Binder design against RNA polymerase subunit sigma-24

A tryptophan stood out among the residues of this mostly helical site, which also held tyrosines, arginines and aliphatic side chains. The target was RNA polymerase subunit sigma-24 from unclassified Opitutaceae, possibly just one domain of it, and the binder was a 65-residue miniprotein. All structures were computed, and every verdict on binding was a prediction from a modelled interface, not a measurement.

Target sequence: MNQAPDALSVHGLIAEALVRHEATLFRYATRLLHDADQARDIVQETFAALGSTPPAAWADHTGAWLFTVCRRKALNVLRKQGRMTLLDDEATGRIPSPEADPAALLQHAEDRQQILALVSALPPAQREIVRLRYQEGFSYQEIGEITGRSANHVGVLLHTAVQSMRREWEASNNR

Starting binder: MTAREFLEEIERLAEEDPEFSRRAYPVLRGLLDDPDDPLIARLYFQFVSPEKAARLERFRRRRRR

Predicted structure:
Amino acid sequence: MNQAPDALSVHGLIAEALVRHEATLFRYATRLLHDADQARDIVQETFAALGSTPPAAWADHTGAWLFTVCRRKALNVLRKQGRMTLLDDEATGRIPSPEADPAALLQHAEDRQQILALVSALPPAQREIVRLRYQEGFSYQEIGEITGRSANHVGVLLHTAVQSMRREWEASNNR
Amino acid sequence: MTAREFLEEIERLAEEDPEFSRRAYPVLRGLLDDPDDPLIARLYFQFVSPEKAARLERFRRRRRR
């Protein structure tokens, strides 16, 4: 049997999805749940759902499908535990200042820490969308599918988040 | 956009624009040597080169329809 798609291709698609997406899906679930053990369980359940779903439903957008299912499962866990996240809270969530620990004297360590702090200070919905866009590389349409928003709304939230972070970054660097 | 595709684009911009090559590119290259996270480099690009970032976003949208 050559490289043409066939029945064995389904197992190959699932194996490829695991290699490509498991680690990043685990990071995503961990950020939603703040619990590595729960995140591991949710990721396992997500891939079990992938394996029990006909490939026609996911094979053309596997990453977005996995993140969509993972997000739904993680939010259900949070709801059942009474651990409401403020995912729809658009208000500024000024969080305790990051602790300034002994700096590694790497040339770009300060920029890295500064940008991560800006991301952490975003409202939860903006923070999630920024990471889906710039860490995971999803399109506006894919992020809309994952988060249940229109692509236009995703674009507005991304623009707002980037402009807010840029203003703070410029203020800190115009001493 | 993949990390490799992003790197190729910032290298192209550095060849075309001496100011970008001098001011932004060295920082971006250092931030991209972090194997864990293209987030920081991509956001830095948004902050320091917003016009170039907007052009890149329009280009990506056309390729995705």

Residues numbered above 100 belong to the target, and the rest to the binder unless stated otherwise. Initially, binder helix 3 lay against the target's I115, Y134, M165 and W169, with helices 2 and 4 making flanking contacts. Each variant was compared with the parent sequence, the best design up to that point.

Variant 1. L43I/R61W left predicted binding essentially unchanged, and the parent sequence was kept. In helix 3, isoleucine retained leucine's contacts with I115, Y134 and M165 but missed V130. In helix 4, tryptophan grazed S139 where arginine had grazed Y140, so its large ring found little to cover.

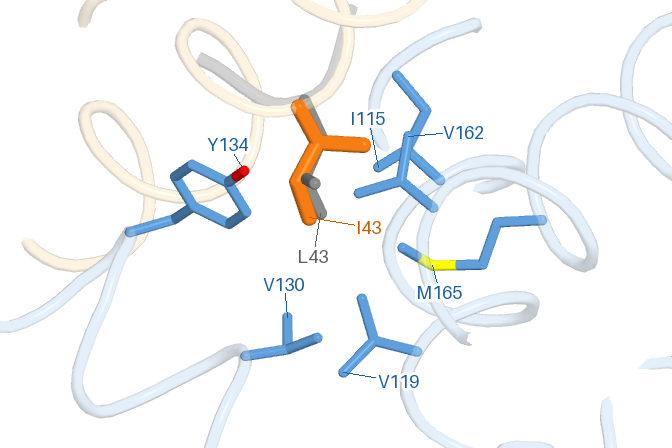
L43I with target I115, V130, Y134 and M165; close-ups show old side chains in gray, new ones in orange and target residues in blue. Here and below, any dashes link polar atoms that lie close in one sampled model; the text counts only contacts that most of the models share.

Variant 2. L31E/D34G was far inferior by the score. L31 in helix 2 had lightly touched H108 and R112, and D34 in the following loop had brushed R112. The variant could not be placed reliably on the target, and such faint contacts did not explain why.

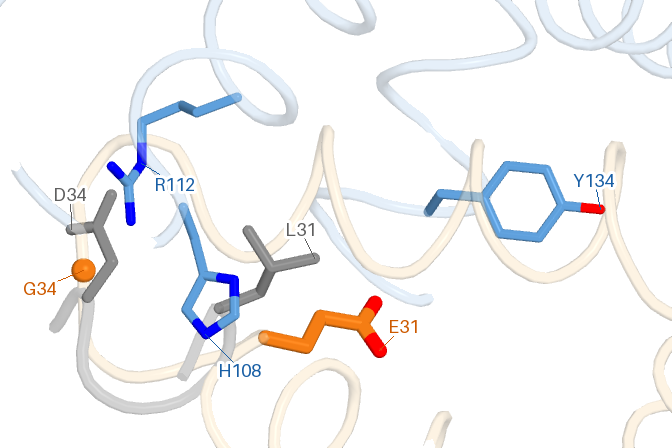
L31E/D34G, overlaid on the parent's pose, with target H108, R112 and Y134.

Variant 3. With R42Q/Q46E/F47M, all in helix 3, predicted binding was greatly reduced. The binder shifted, and Q42 lacked arginine's hydrogen bond to the Y134 backbone. E46 left Y134 for a backbone hydrogen bond with R166. M47 kept phenylalanine's contacts with M165, R166 and W169 but lost I115, L118 and the backbone bond to R166. No single mutation could be blamed.

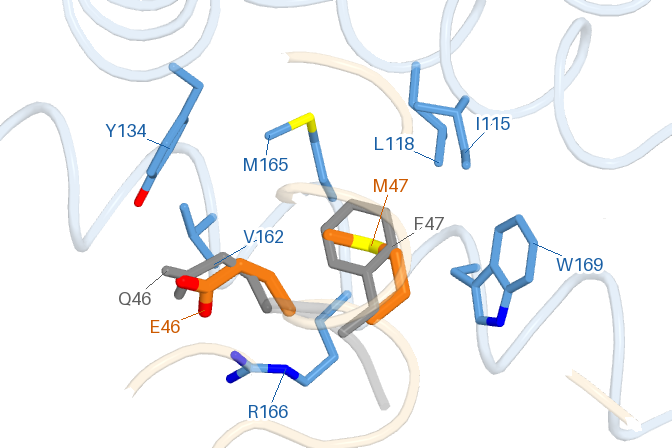
F47M and Q46E with target I115, L118, Y134, M165, R166 and W169.

Variant 4. F47L/P50Y was expected to reduce affinity. Leucine no longer reached I115 or L118, while tyrosine in helix 4 rested against R166 as proline had. The binder also moved, separating V27 from H108 and breaking the E57 salt bridge with R133, so the cost may have been spread across the interface.

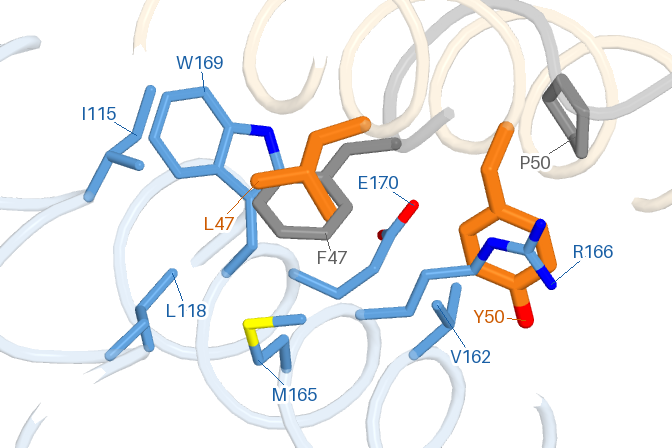
F47L/P50Y with target I115, L118, M165, R166 and W169.

Variant 5. D34G/F47N/R62E sharply reduced predicted binding. No dependable bound arrangement emerged. D34 had been peripheral and R62, in helix 4, had no lasting contact, so the likeliest cause was putting a small polar amide where phenylalanine had met a largely nonpolar surface.

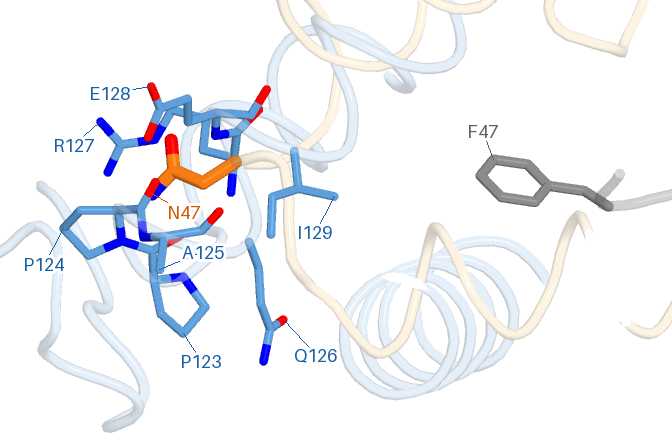
F47N, overlaid on the parent's pose, with target residues P123 through I129.

Variant 6. I40V/R42Q/R64F was superior by the score and became the parent sequence. In helix 3, the smaller valine still met R112, I115 and L116, and glutamine preserved the hydrogen bond to the Y134 backbone. Position 64, in the tail, stayed out of steady contact. These unchanged contacts did not explain the gain, although Q42 did remove a positive charge near an arginine-rich site.

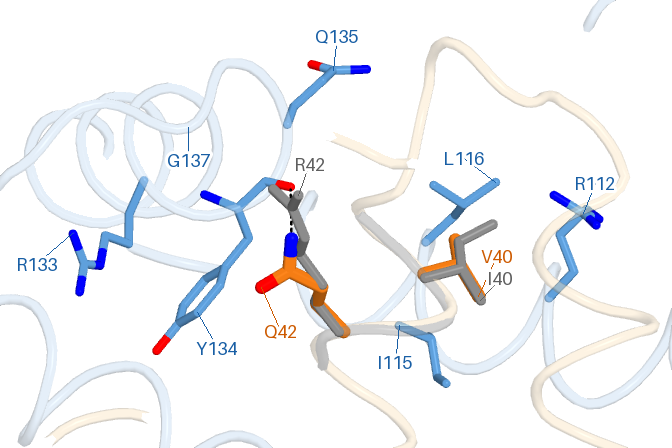
I40V and R42Q with target R112, I115, L116 and Y134.

Variant 7. V27L/E57S was expected to reduce affinity severely. V27 in helix 2 had leaned on H108, and E57 in helix 4 had paired with R133. Serine could not supply that charge and leucine added bulk, but the model gave no trustworthy placement in which to examine either.

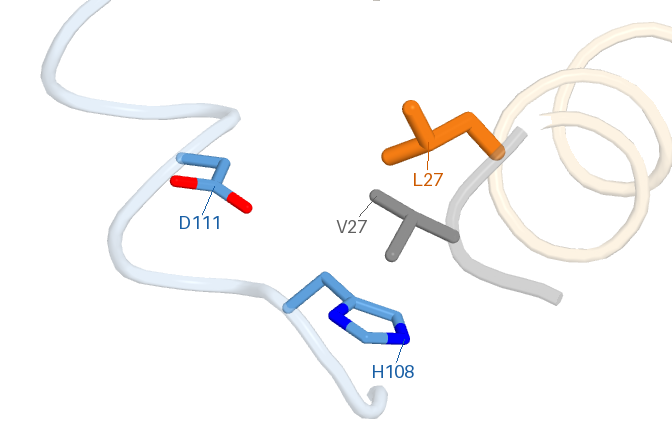
V27L, overlaid on the parent's pose, with target H108 and D111.

Variant 8. P38L/F47M improved predicted binding, and both mutations were carried forward. Near the start of helix 3, proline had rested on Q135, whereas leucine only skimmed Y134 and Q135. M47 again touched M165, R166 and W169 without I115 or L118, so the full reach of phenylalanine was evidently dispensable here. D37 left Q135 and formed a salt bridge with R112, Y44 gained D111, and L31 lost its packing against R112. The benefit may have come from this rearrangement.

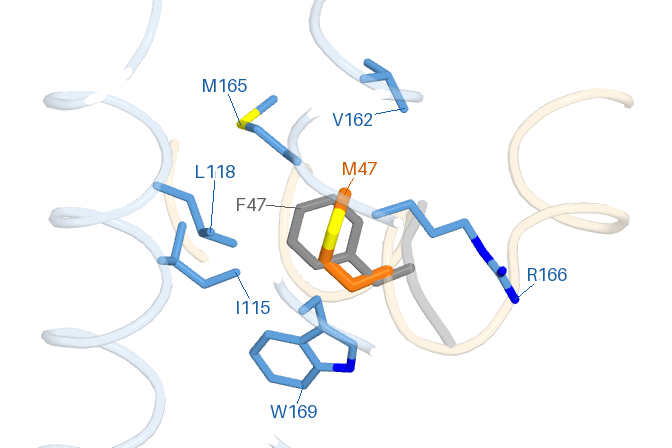
F47M with target I115, L118, M165, R166 and W169.

Variant 9. G30D/F64R was expected to enhance affinity and became the parent sequence. Glycine in helix 2 had hardly met H108, but aspartate lay against it and formed a hydrogen bond, a natural role for a carboxylate beside histidine. The restored R64 only brushed S139. D30 was the more plausible contributor, though it was not tested alone.

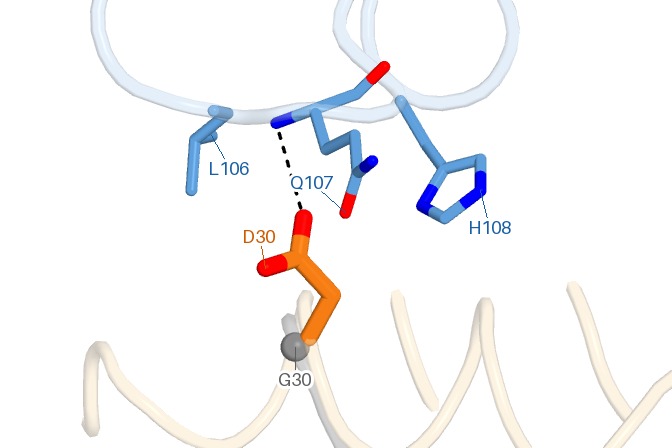
G30D with target L106, Q107 and H108.

Variant 10. D37G/L38Y/E57A was far inferior by the score. Glycine at the start of helix 3 gave up the salt bridge with R112, and alanine gave up the one with R133. Tyrosine settled against Y134 and Q135, but the binder shifted, losing the Q42 hydrogen bond to Y134 and the R61 contact with Y140. New contacts, including a D36 salt bridge with R131, apparently did not compensate.

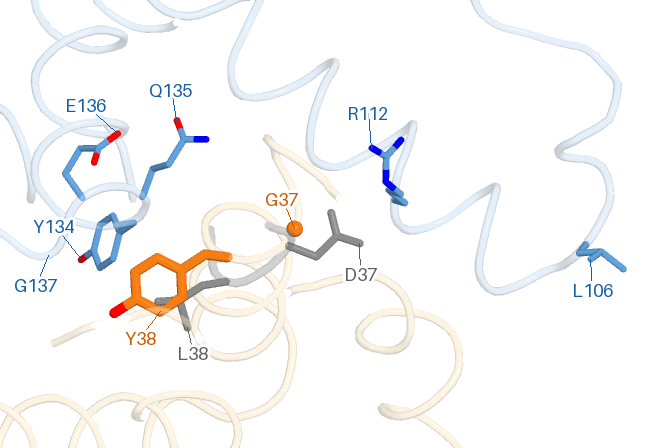
L38Y and D37G with target R112, Y134 and Q135.

Variant 11. A3K/D33R/D34G improved predicted binding, and all three mutations were kept. Positions 3 and 33, in helices 1 and 2, had no steady target contact before or after, and G34 came only slightly closer, brushing A104 and R112. Its loop neighbours changed more: P35 lay against R112 with a backbone hydrogen bond, and D36 reached L116, although D37 lost its salt bridge. Glycine's flexibility may have let the loop settle, though the same mutation had appeared in two much poorer variants with other partners.

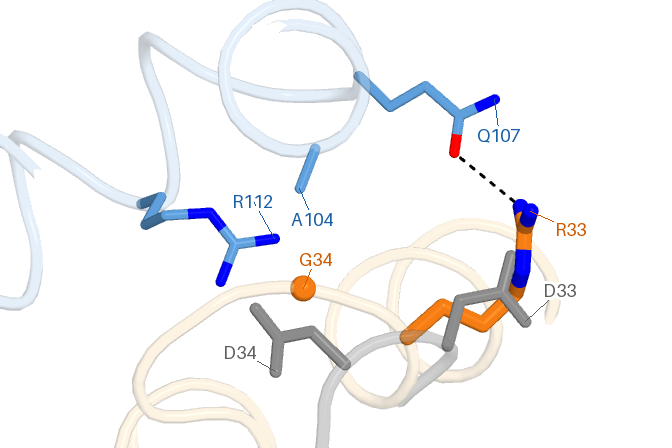
D33R and D34G with target A104, Q107 and R112.

Variant 12. D36S/L38V/E57D was inferior by the score. Serine lost aspartate's contact with L116 and hydrogen bond to Q135, while valine sat against Q135. D57 kept its charge but no longer formed the R133 salt bridge, presumably because it was shorter. L39 also lost a backbone hydrogen bond with Y134, and Y44 lost I115.

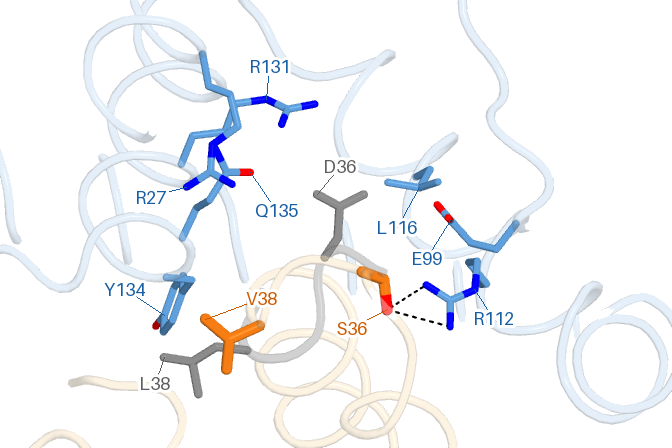
D36S and L38V with target R112, L116, Y134 and Q135.

Variant 13. P35K/V48L/R61Y greatly reduced predicted binding. Lysine kept the backbone bond to R112 but not proline's packing, and brought a positive charge near that arginine. Leucine in helix 3 made weaker contact with W169 than valine had, despite its size, and tyrosine lost arginine's hold on Y140. A backbone bond between M1 and G137 also disappeared, while D36 paired with the target's R31.

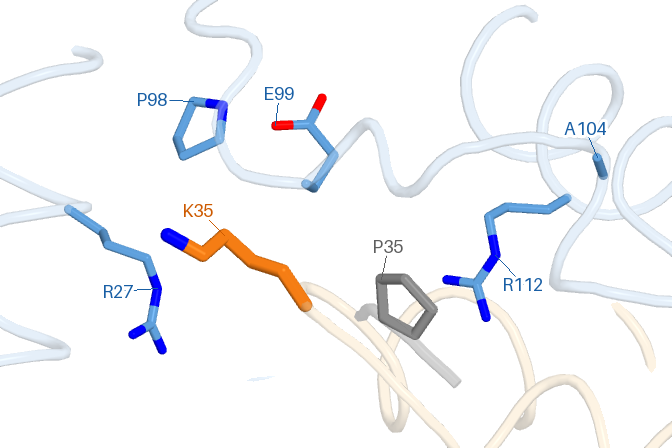
P35K with target A104 and R112.

Variant 14. L31Q/P35E was expected to reduce affinity substantially. L31 and P35 had both lain against R112 in the parent sequence. Glutamine merely brushed it, and glutamate kept only the backbone bond, forming no salt bridge despite its opposite charge. The M1–G137, D36–L116 and L39–Y134 contacts weakened or vanished too. This suggested that R112 was better served here by nonpolar neighbours.

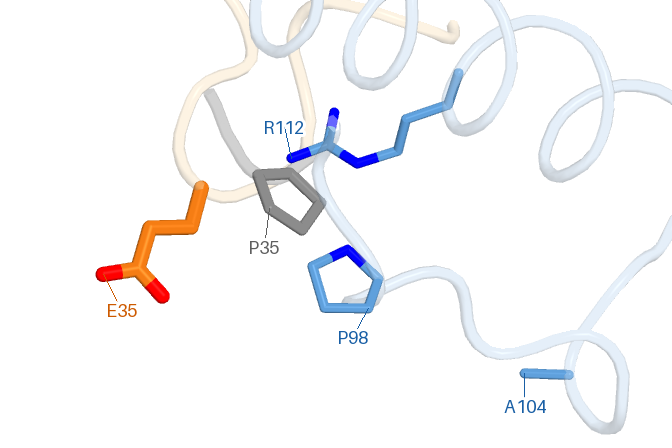
P35E with target A104 and R112.

Variant 15. With D36G/L38F/R61N, predicted binding was reduced. Glycine abandoned L116 and Q135, and the short asparagine lost Y140. Phenylalanine touched Y134 and Q135 as faintly as leucine had, so its ring seemed to add little. The L39 backbone bond to Y134 was again missing.

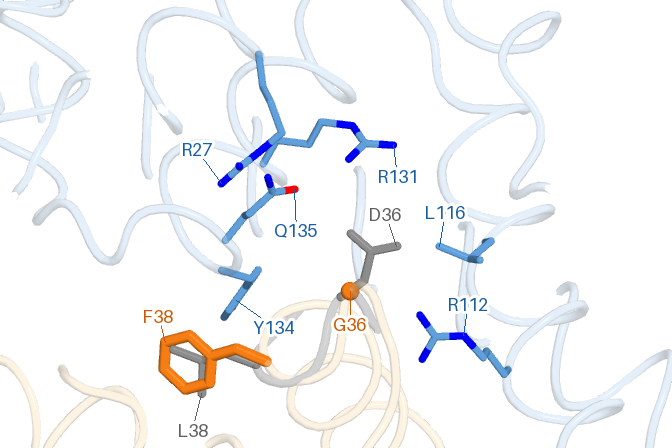
D36G and L38F with target L116, Y134 and Q135.

Variant 16. D30A/L39F/E57K was far inferior by the score. In helix 3, phenylalanine added L116, V119 and V130 to leucine's contacts, and M47 reached I115 and L118. However, F39 lacked the backbone bond to Y134, A30 touched H108 without a hydrogen bond, and K57 traded the R133 salt bridge for a hydrogen bond to Y140. M1, D36 and V40 also lost contacts. The wider nonpolar coverage apparently could not offset these losses.

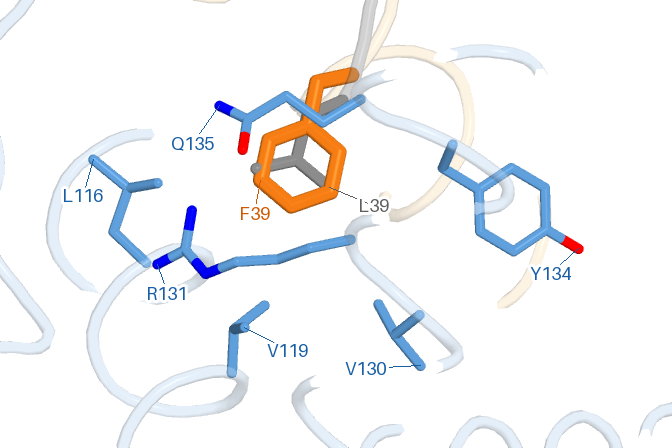
L39F with target L116, V119, V130, R131, Y134 and Q135.

Variant 17. L31V/E57K sharply reduced predicted binding. The shorter valine scarcely reached R112, and lysine, now sharing the charge of R133, found no steady partner. D36 gained salt bridges with the target's R31 and R131, but the M1 and L39 backbone bonds and the R61 contact with Y140 were lost.

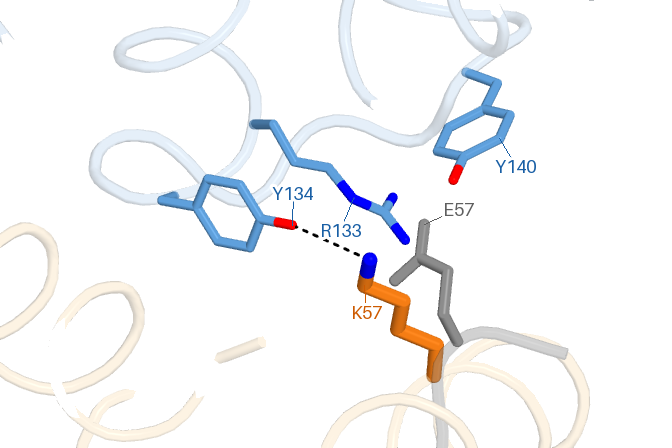
E57K with target R133, Y134 and Y140.

Variant 18. Q46A/P50S was expected to reduce affinity. In the parent sequence, Q46 had hydrogen-bonded to Y134 and R166 and rested against V162; alanine, lacking the amide, only grazed V162 and R166. Serine kept proline's contact with R166, making Q46A the likelier cause, although M1 also lost its bond to G137.

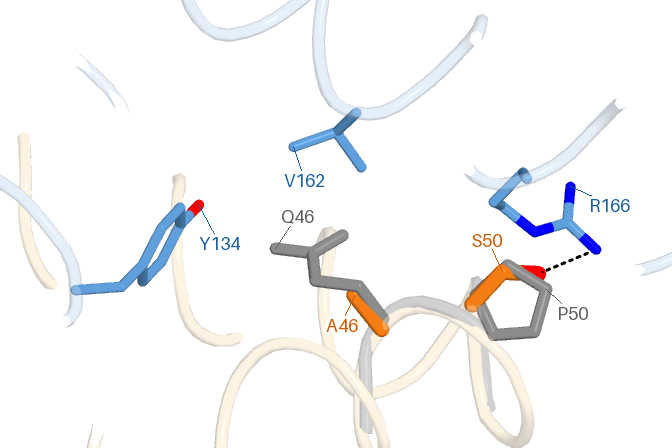
Q46A/P50S with target Y134, V162 and R166.

The best design overall was variant 11, which carried A3K/G30D/D33R/D34G/P38L/I40V/R42Q/F47M. It was far superior to the starting binder by the score, and its interface was predicted with confidence.

Final binder: MTKREFLEEIERLAEEDPEFSRRAYPVLRDLLRGPDDLLVAQLYFQMVSPEKAARLERFRRRRRR

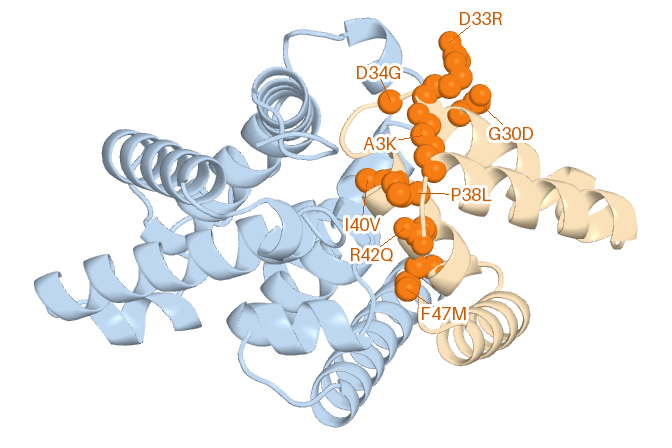
The final complex, with the target in pale blue, the binder in pale orange and side chains that differ from the start as orange spheres.

Because mutations always came in groups, the preferences at single positions remained inferences. The predictions favored a largely hydrophobic face on helix 3, with L39, V40, L43, Y44, M47 and V48 covering the target's I115, L116, Y134, M165 and W169. Position 43 tolerated isoleucine, and position 47 accommodated phenylalanine or methionine. Around this core they favored hydrogen-bonding side chains: Q42 at the Y134 backbone, Q46 between Y134 and R166, D30 at H108 and D36 at Q135. They also favored nonpolar L31 and P35 against R112, a long acidic side chain at 57 for R133, and R61 against Y140.

The predictions disfavored variants that shortened, neutralized or reversed E57, replaced L31 or P35 with polar residues, put asparagine at 47, or trimmed the polar side chains at 30, 36 and 46. Added bulk was no dependable gain, especially when it came with the loss of hydrogen bonds to the Y134 backbone.